Mutations in a nanobody directed at a LysR family transcriptional regulator

The starting design is a 114-residue nanobody whose three binding loops (CDRs) sit against a largely helical surface of the target, a LysR family transcriptional regulator from Gammaproteobacteria. All structures and effects on binding are computed rather than measured.

Target sequence: MNLTIRQFRAFLAVADLRSFTAASKYLCITQGAVSGLINEMESQMEVSLFDRTSRVVKLSPDGEKFLPAAMRVVEEFQRAENYARDLKEIKKSLVRVVGAPQPIDRKSV

Starting binder sequence: QVQLVESGGGLVQVGGSLRLSCVVSGSIDILPRMGWYRQAPGKRREMVADIFNSGYAVYAGSVKGRFTISRDNAKKTSYLQMNNVKPEDTGVYYCRLSLLDDYWGQGTQVTVSS

Modelled complex:
Amino acid sequence: MNLTIRQFRAFLAVADLRSFTAASKYLCITQGAVSGLINEMESQMEVSLFDRTSRVVKLSPDGEKFLPAAMRVVEEFQRAENYARDLKEIKKSLVRVVGAPQPIDRKSV
Amino acid sequence: QVQLVESGGGLVQVGGSLRLSCVVSGSIDILPRMGWYRQAPGKRREMVADIFNSGYAVYAGSVKGRFTISRDNAKKTSYLQMNNVKPEDTGVYYCRLSLLDDYWGQGTQVTVSS
Repeated sequence: MNLTIRQFRAFLAVADLRSFTAASKYLCITQGAVSGLINEMESQMEVSLFDRTSRVVKLSPDGEKFLPAAMRVVEEFQRAENYARDLKEIKKSLVRVVGAPQPIDRKSV
Repeated sequence: QVQLVESGGGLVQVGGSLRLSCVVSGSIDILPRMGWYRQAPGKRREMVADIFNSGYAVYAGSVKGRFTISRDNAKKTSYLQMNNVKPEDTGVYYCRLSLLDDYWGQGTQVTVSS
């Protein structure tokens, strides 16, 4: 199984906005790309995340159960990106410090 | 330019109620899920509740049954109704709008006193 952050973000956007069109506009990708990300995610998971028998965009029971996990994944990915930015800024600060030895100070966000 | 402005924070007695509001302004056409987070001094910011554009809501276990999140899409506003508050609910409450871009409000202080 090789799920991607793009698939998770597509899943959450469609679940949230209940529209593939709205999700595509929000994500700045085509509606076909959104559909493809969801289809690949469902294929790898061997479940349906959306109720295909409904005329409206609606989560399946498995989609509802998966939703909290998908939200945690996206949240932790964002935290990791923020941490990576902090590491970059700490390295810049250390370069500006003249005179060794000096303590290294790191901020977490 | 997108801004989130919280209001309604303040002092509340244990067992009391308080309602927080968050208004979204600026250049944003589609409002995805809106969240409420809180942070106590010396602790990590934690999710309290999220509400989807559709009205579907998700809660942290610690507040389920006591807090209710709602939203008014026409007013670009989310609400957090805090009932039966406990000392553990003390902290700064932040409104969040996030999926790709991460927008936070300035925070509003909620203090629960006995």

Numbering is sequential along each chain and follows no antibody scheme. In CDR1, Ile30 and Pro32 rest on target Leu17 and Tyr26, respectively. In CDR2, Phe52 covers target Ala15, Asp16, Leu67 and Met71. The backbones of binder Arg33 and Asn53 hydrogen-bond to target Asp16. In CDR3, Arg96 forms a salt bridge with target Glu75, while Leu99 and Leu100 lie against target Arg9, Leu12, Ala13, Tyr26 and Leu27. Each mutant is compared with its parent, the best design up to that point.

Relative to the starting design, glycine in place of Arg33 with phenylalanine in place of Leu99 makes a better predicted binder. Gly33 keeps the hydrogen bond to target Asp16, which needs only the backbone. Phe99 still contacts target Leu12 and trades Ala13 and Tyr26 for Met71, a plausible hydrophobic partner for its ring. Binder Leu100 picks up target Ala13, and binder Arg96 moves from target Glu75 to Gln78. Neither mutation can be credited alone, and both are carried forward.

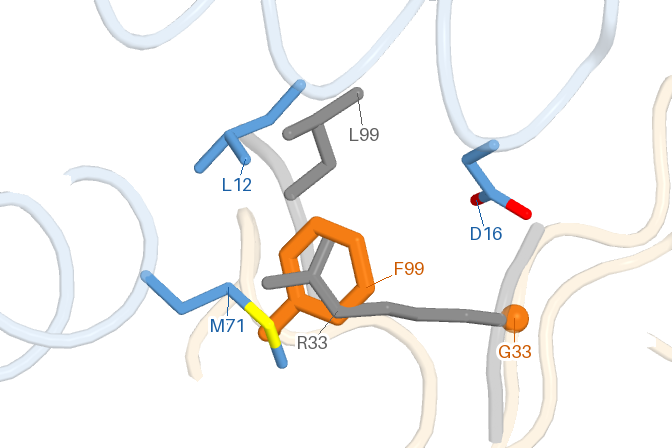
Phe99 and Gly33 near target Leu12, Asp16 and Met71, with the parent overlaid on the mutant's pose; in all close-ups, old side chains are gray, new ones orange and target residues blue. These views use one predicted model apiece and draw its polar contacts as dashes; the discussion ignores those that don't recur across predictions.

Arginine in place of Asn53 in CDR2 is predicted to weaken binding greatly. Asn53 hydrogen-bonds to target Asp16 through its backbone and leans on Leu17, whereas the mutant cannot be placed reliably. Although arginine could in principle pair with Asp16, it may be too long for the site or be repelled by target Arg18. The parent is retained.

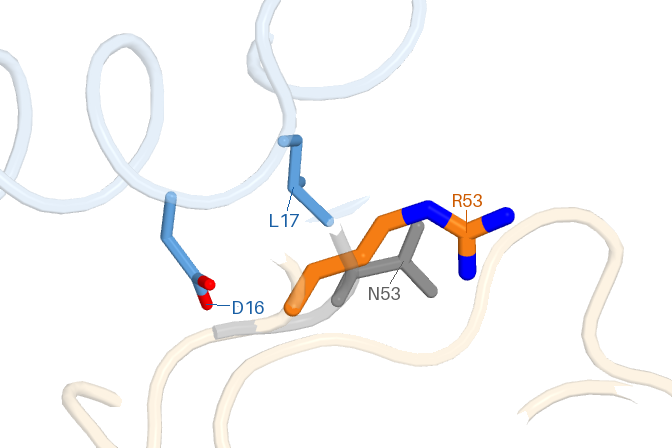
Arginine in place of Asn53, with target Asp16 and Leu17.

The mutant with aspartate in place of Ser54 and leucine in place of Arg96 is a far weaker predicted hit than the parent. It has no dependable binding mode and is dropped. In the parent, Ser54 rests against target Arg18 and Arg96 hydrogen-bonds to target Gln78. Leucine cannot make that side-chain bond, and aspartate adds negative charge near target Asp16, so either could be responsible.

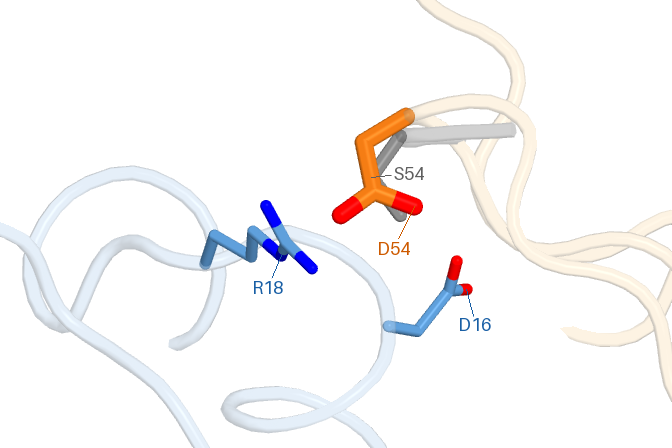
Aspartate in place of Ser54, overlaid on the parent's pose, with target Asp16 and Arg18.

Were the binder to take on phenylalanine in place of Ser98, the expected result would be a loss of binding. Ser98 hydrogen-bonds to target Tyr26; Phe98 does so through its backbone and also reaches target Asp16 and Met71. However, binder Arg96 loses its bond to target Gln78, binder Leu100 loses its hold on target Arg9, and binder Asp101 approaches the like-charged target Glu81. The rigid ring appears to gain contacts at the expense of the rest of CDR3, and Ser98 stays.

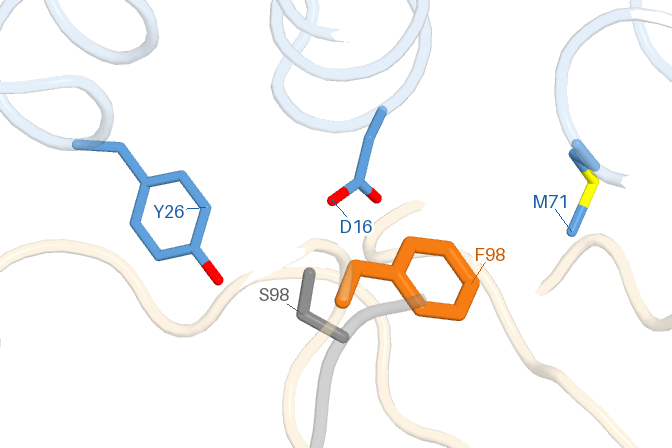
Phenylalanine in place of Ser98, with target Asp16, Tyr26 and Met71.

Relative to the parent, alanine in place of both Ser54 and Leu100 makes a much poorer predicted binder. Leu100 lies among target Arg9, Leu12, Ala13 and Tyr26, with backbone hydrogen bonds to Arg9 and Gln78. A methyl group would leave much of that space empty, which may explain why no credible complex emerges, although the change at binder Ser54, beside target Arg18, could contribute. Neither mutation is kept.

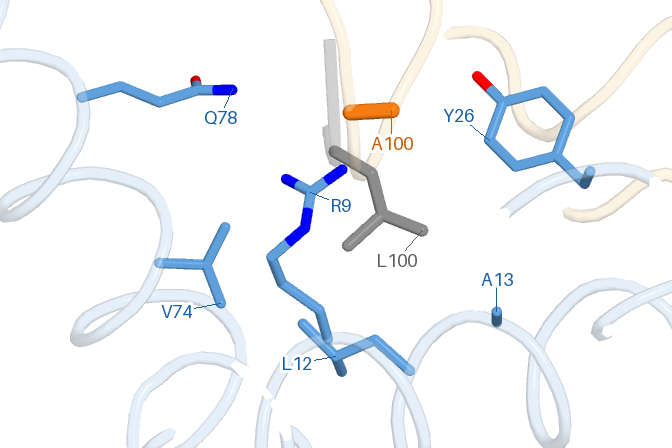
Alanine in place of Leu100, overlaid on the parent's pose, with target Arg9, Leu12, Ala13, Tyr26, Val74 and Gln78.

Threonine in place of Asp102 in CDR3 strengthens modelled binding. Asp102 hydrogen-bonds to target Asn82, whereas Thr102 only brushes target Gln78. The neighboring binder Asp101 gives up a hydrogen bond to target Tyr26 and forms a salt bridge with Arg9. Removing one of two adjacent negative charges may free the other to pair better, offsetting lost contacts from binder Asp50 and Arg96. This mutant becomes the parent.

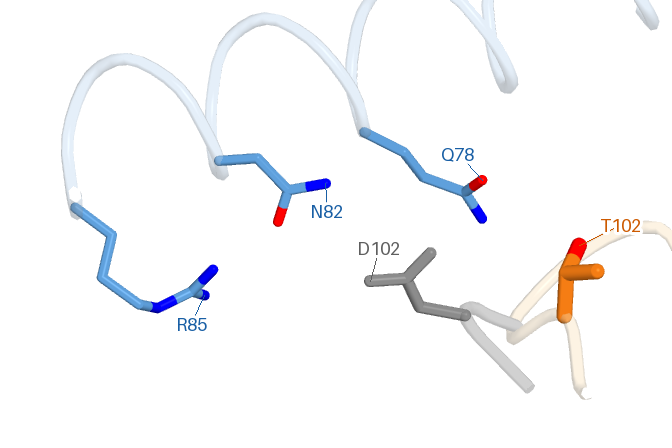
Threonine in place of Asp102, with target Gln78, Asn82 and Arg85.

The mutant with isoleucine in place of Leu100 is a stronger predicted hit than the parent. Both residues contact target Arg9, Leu12, Ala13 and Tyr26 and make a backbone hydrogen bond to Gln78, so the contacts do not explain the gain. Isoleucine branches closer to the backbone and may fit the same space more snugly. It is carried forward.

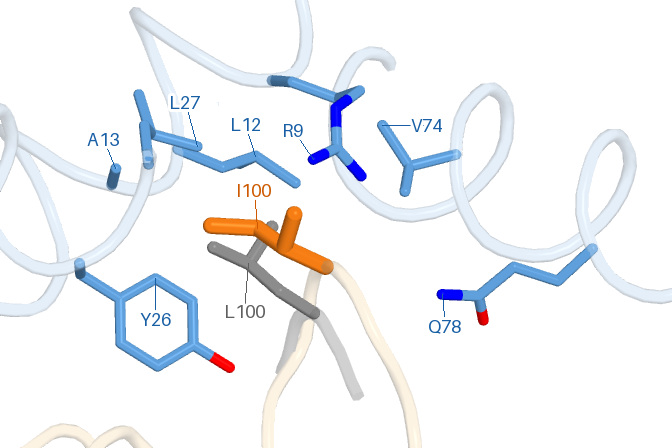
Isoleucine in place of Leu100, with target Arg9, Leu12, Ala13, Tyr26, Leu27, Val74 and Gln78.

Were the binder to take on lysine in place of Val58 in CDR2, the predicted result would be weaker binding. Neither residue touches the target consistently. The only change is that binder Arg44 moves away from the like-charged target Arg79, which should if anything help. The loss is unexplained, and Val58 stays.

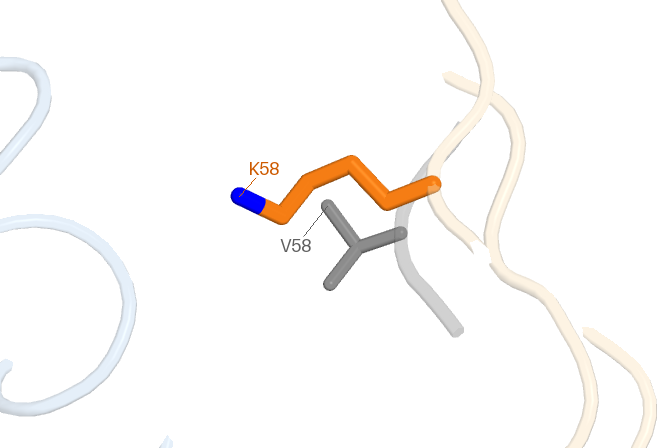
Lysine in place of Val58, with no target residue near enough to draw.

Relative to the parent, valine in place of Leu31 with aspartate in place of Thr102 makes a far poorer binder in the model. Either residue at binder position 31 merely grazes target Leu17. Thr102 hydrogen-bonds to target Gln78 in this parent, but Asp102 only skims Gln78 and Asn82. The binder settles differently, its Ile30, Ser98 and Ile100 losing target Ala22, Tyr26 and Leu12, respectively. This agrees with the earlier preference for threonine, though Val31 may share the blame, and both mutations are dropped.

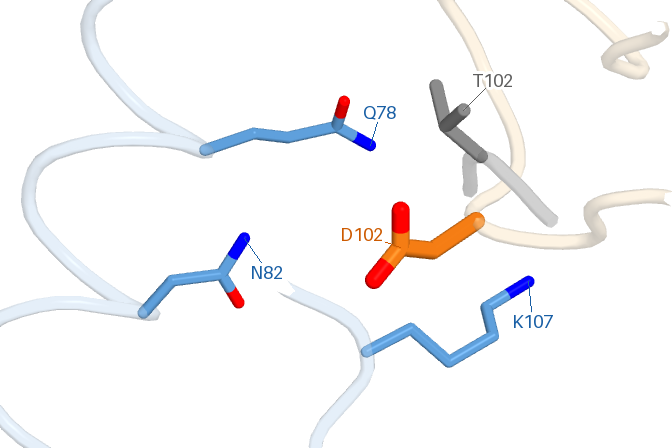
Aspartate in place of Thr102, with target Gln78, Asn82 and Lys107.

Leucine in place of Phe52 in CDR2 is predicted to weaken binding. Leu52 still reaches target Asp16 and Leu67 but not Ala15. As the binder repositions, its Tyr56 and Val58 meet target Leu67 and Pro68, while its Pro32 leaves target Tyr26 and its Asn53 no longer lies against target Asp16 and Leu17. The flat phenyl ring seems to seat the loops better, and it is retained.

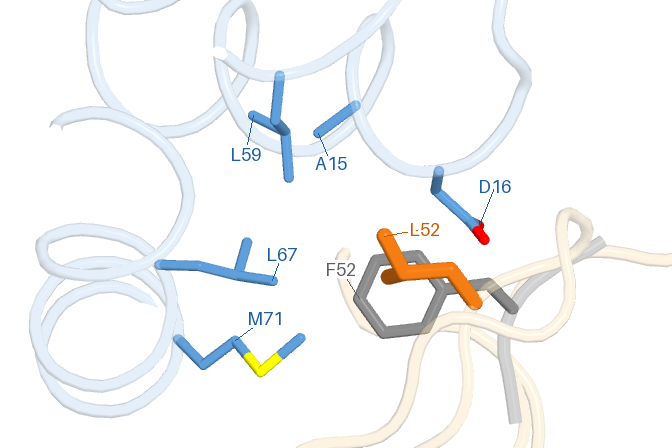
Leucine in place of Phe52, with target Ala15, Asp16, Leu59, Leu67 and Met71.

The mutant with tyrosine in place of Gly33 and tryptophan in place of Phe52 is a much weaker predicted hit than the parent. Both parent residues contact target Asp16, and two enlarged side chains may crowd that spot, since the mutant finds no reliable placement. Their separate effects are unknown, and neither is adopted.

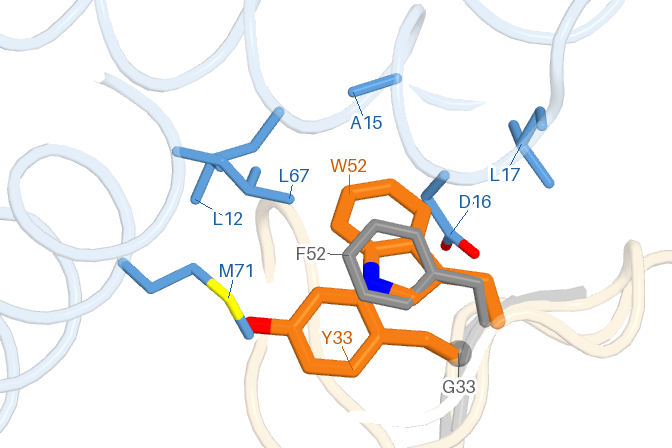
Tyr33 and Trp52 overlaid on the parent's pose, with target Leu12, Ala15, Asp16, Leu17, Leu67 and Met71.

Were the binder to take on arginine in place of Ile100 and phenylalanine in place of Tyr103, the expected result would be a large loss of binding. The modelled complex becomes uncertain. Tyr103 has no consistent target contact in the parent, so Arg100 is the likelier cause: it would put a positive charge into a largely hydrophobic site beside target Arg9. The parent stands.

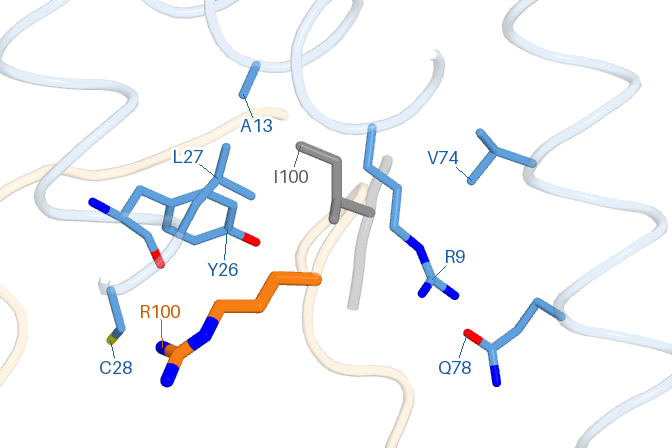
Arginine in place of Ile100, with target Arg9, Ala13, Tyr26, Leu27, Cys28, Val74 and Gln78.

Relative to the parent, aspartate in place of Gly33 makes a much poorer predicted binder, with no trustworthy binding mode. The backbone here hydrogen-bonds to target Asp16 with either glycine or the original arginine. An acidic side chain would bring like charges together, so repulsion is a more plausible cause than size alone. Gly33 stays.

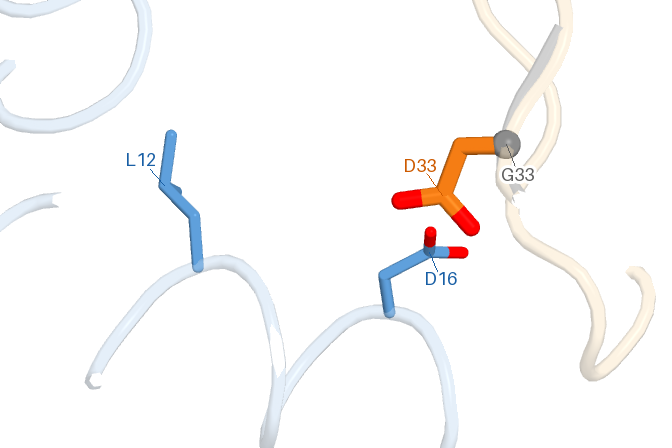
Aspartate in place of Gly33, overlaid on the parent's pose, with target Leu12 and Asp16.

Glycine in place of Asp101 sharply weakens computed binding. The salt bridge to target Arg9 disappears, and Gly101 makes only a glancing contact with target Gln78. The binder moves, its Ile100 loses target Ala13, and both Ile100 and Thr102 lose their hydrogen bonds to target Gln78. Asp101 thus appears to hold this stretch of CDR3 in position, and glycine's flexibility may add to the loss. The aspartate is kept.

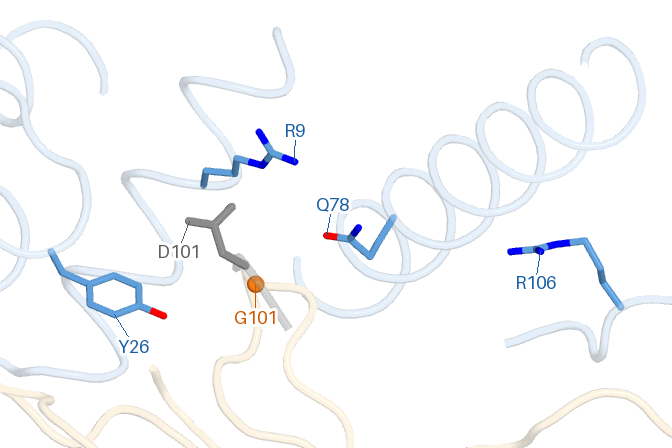
Glycine in place of Asp101, with target Arg9, Tyr26, Gln78 and Arg106.

The mutant with tyrosine in place of Asn53 and phenylalanine in place of Ile100 is a far weaker predicted hit than the parent. Asn53 fits against target Asp16 and Leu17, and Ile100 among target Arg9, Leu12, Ala13 and Tyr26. An aromatic ring could overfill either site, but the mutant yields no dependable structure to tell which. Both mutations are discarded.

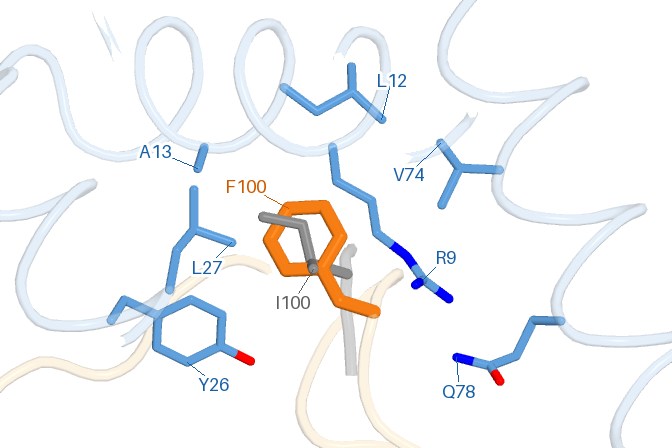
Phenylalanine in place of Ile100, with target Arg9, Leu12, Ala13, Tyr26, Leu27, Val74 and Gln78.

Were the binder to take on alanine in place of Asp50 and methionine in place of Ser98, the predicted result would be an improvement in binding. Asp50 hardly reaches target Met71, and Ala50 has no lasting contact. Met98 maintains a hydrogen bond to target Tyr26 through its backbone. The binder reseats, bringing its Pro32, Met47 and Arg96 to target Leu17, Glu75 and Gln78, respectively, while CDR2 gives up contacts with target Ala15, Leu17 and Arg18. Removing an unpaired charge may help, and flexible methionine may fit where phenylalanine did not, but the effects are not separated. Both mutations are kept.

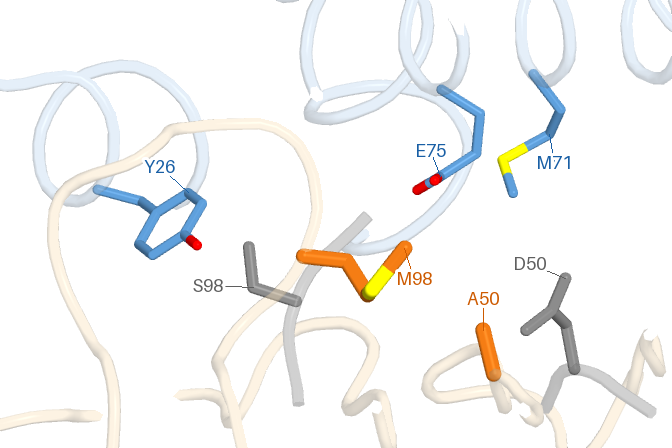
Methionine in place of Ser98 and alanine in place of Asp50, with target Tyr26, Met71 and Glu75.

This mutant is the best design overall, with a confidently modelled interface and far better predicted binding than the starting design. It carries Gly33, Ala50, Met98, Phe99, Ile100 and Thr102.

Final binder sequence: QVQLVESGGGLVQVGGSLRLSCVVSGSIDILPGMGWYRQAPGKRREMVAAIFNSGYAVYAGSVKGRFTISRDNAKKTSYLQMNNVKPEDTGVYYCRLMFIDTYWGQGTQVTVSS

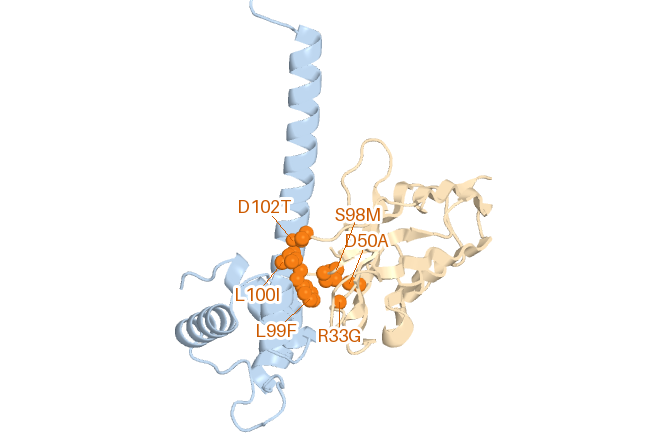
The whole final complex, with the target pale blue, the binder pale orange and side chains that differ from the start as orange spheres.

The predictions favor hydrophobic side chains of closely matched size at the center of this interface. Binder Phe52 covers target Leu67 and Met71, binder Phe99 lies against target Leu12, Ala13 and Met71, and binder Ile100 sits by target Arg9 and Tyr26. Phenylalanine is preferred to leucine at position 52, and isoleucine to leucine at 100. Backbone hydrogen bonds tie binder Gly33 and Asn53 to target Asp16, and binder Leu97 and Met98 to target Tyr26.

At the polar edge, the predictions favor an aspartate at binder position 101, which pairs with target Arg85 in the final design and Arg9 earlier, beside a neutral threonine at 102. Binder Arg96 bonds to target Gln78, and the framework contributes through Tyr37 and Met47 at target Glu75 and a salt bridge from Glu46 to target Arg79. Single mutations argue against aspartate at binder position 33, arginine at 53, lysine at 58, phenylalanine at 98 and glycine at 101. Paired mutations suggest, less firmly, avoiding larger aromatics at 33, 52 and 53, and alanine, arginine or phenylalanine at 100.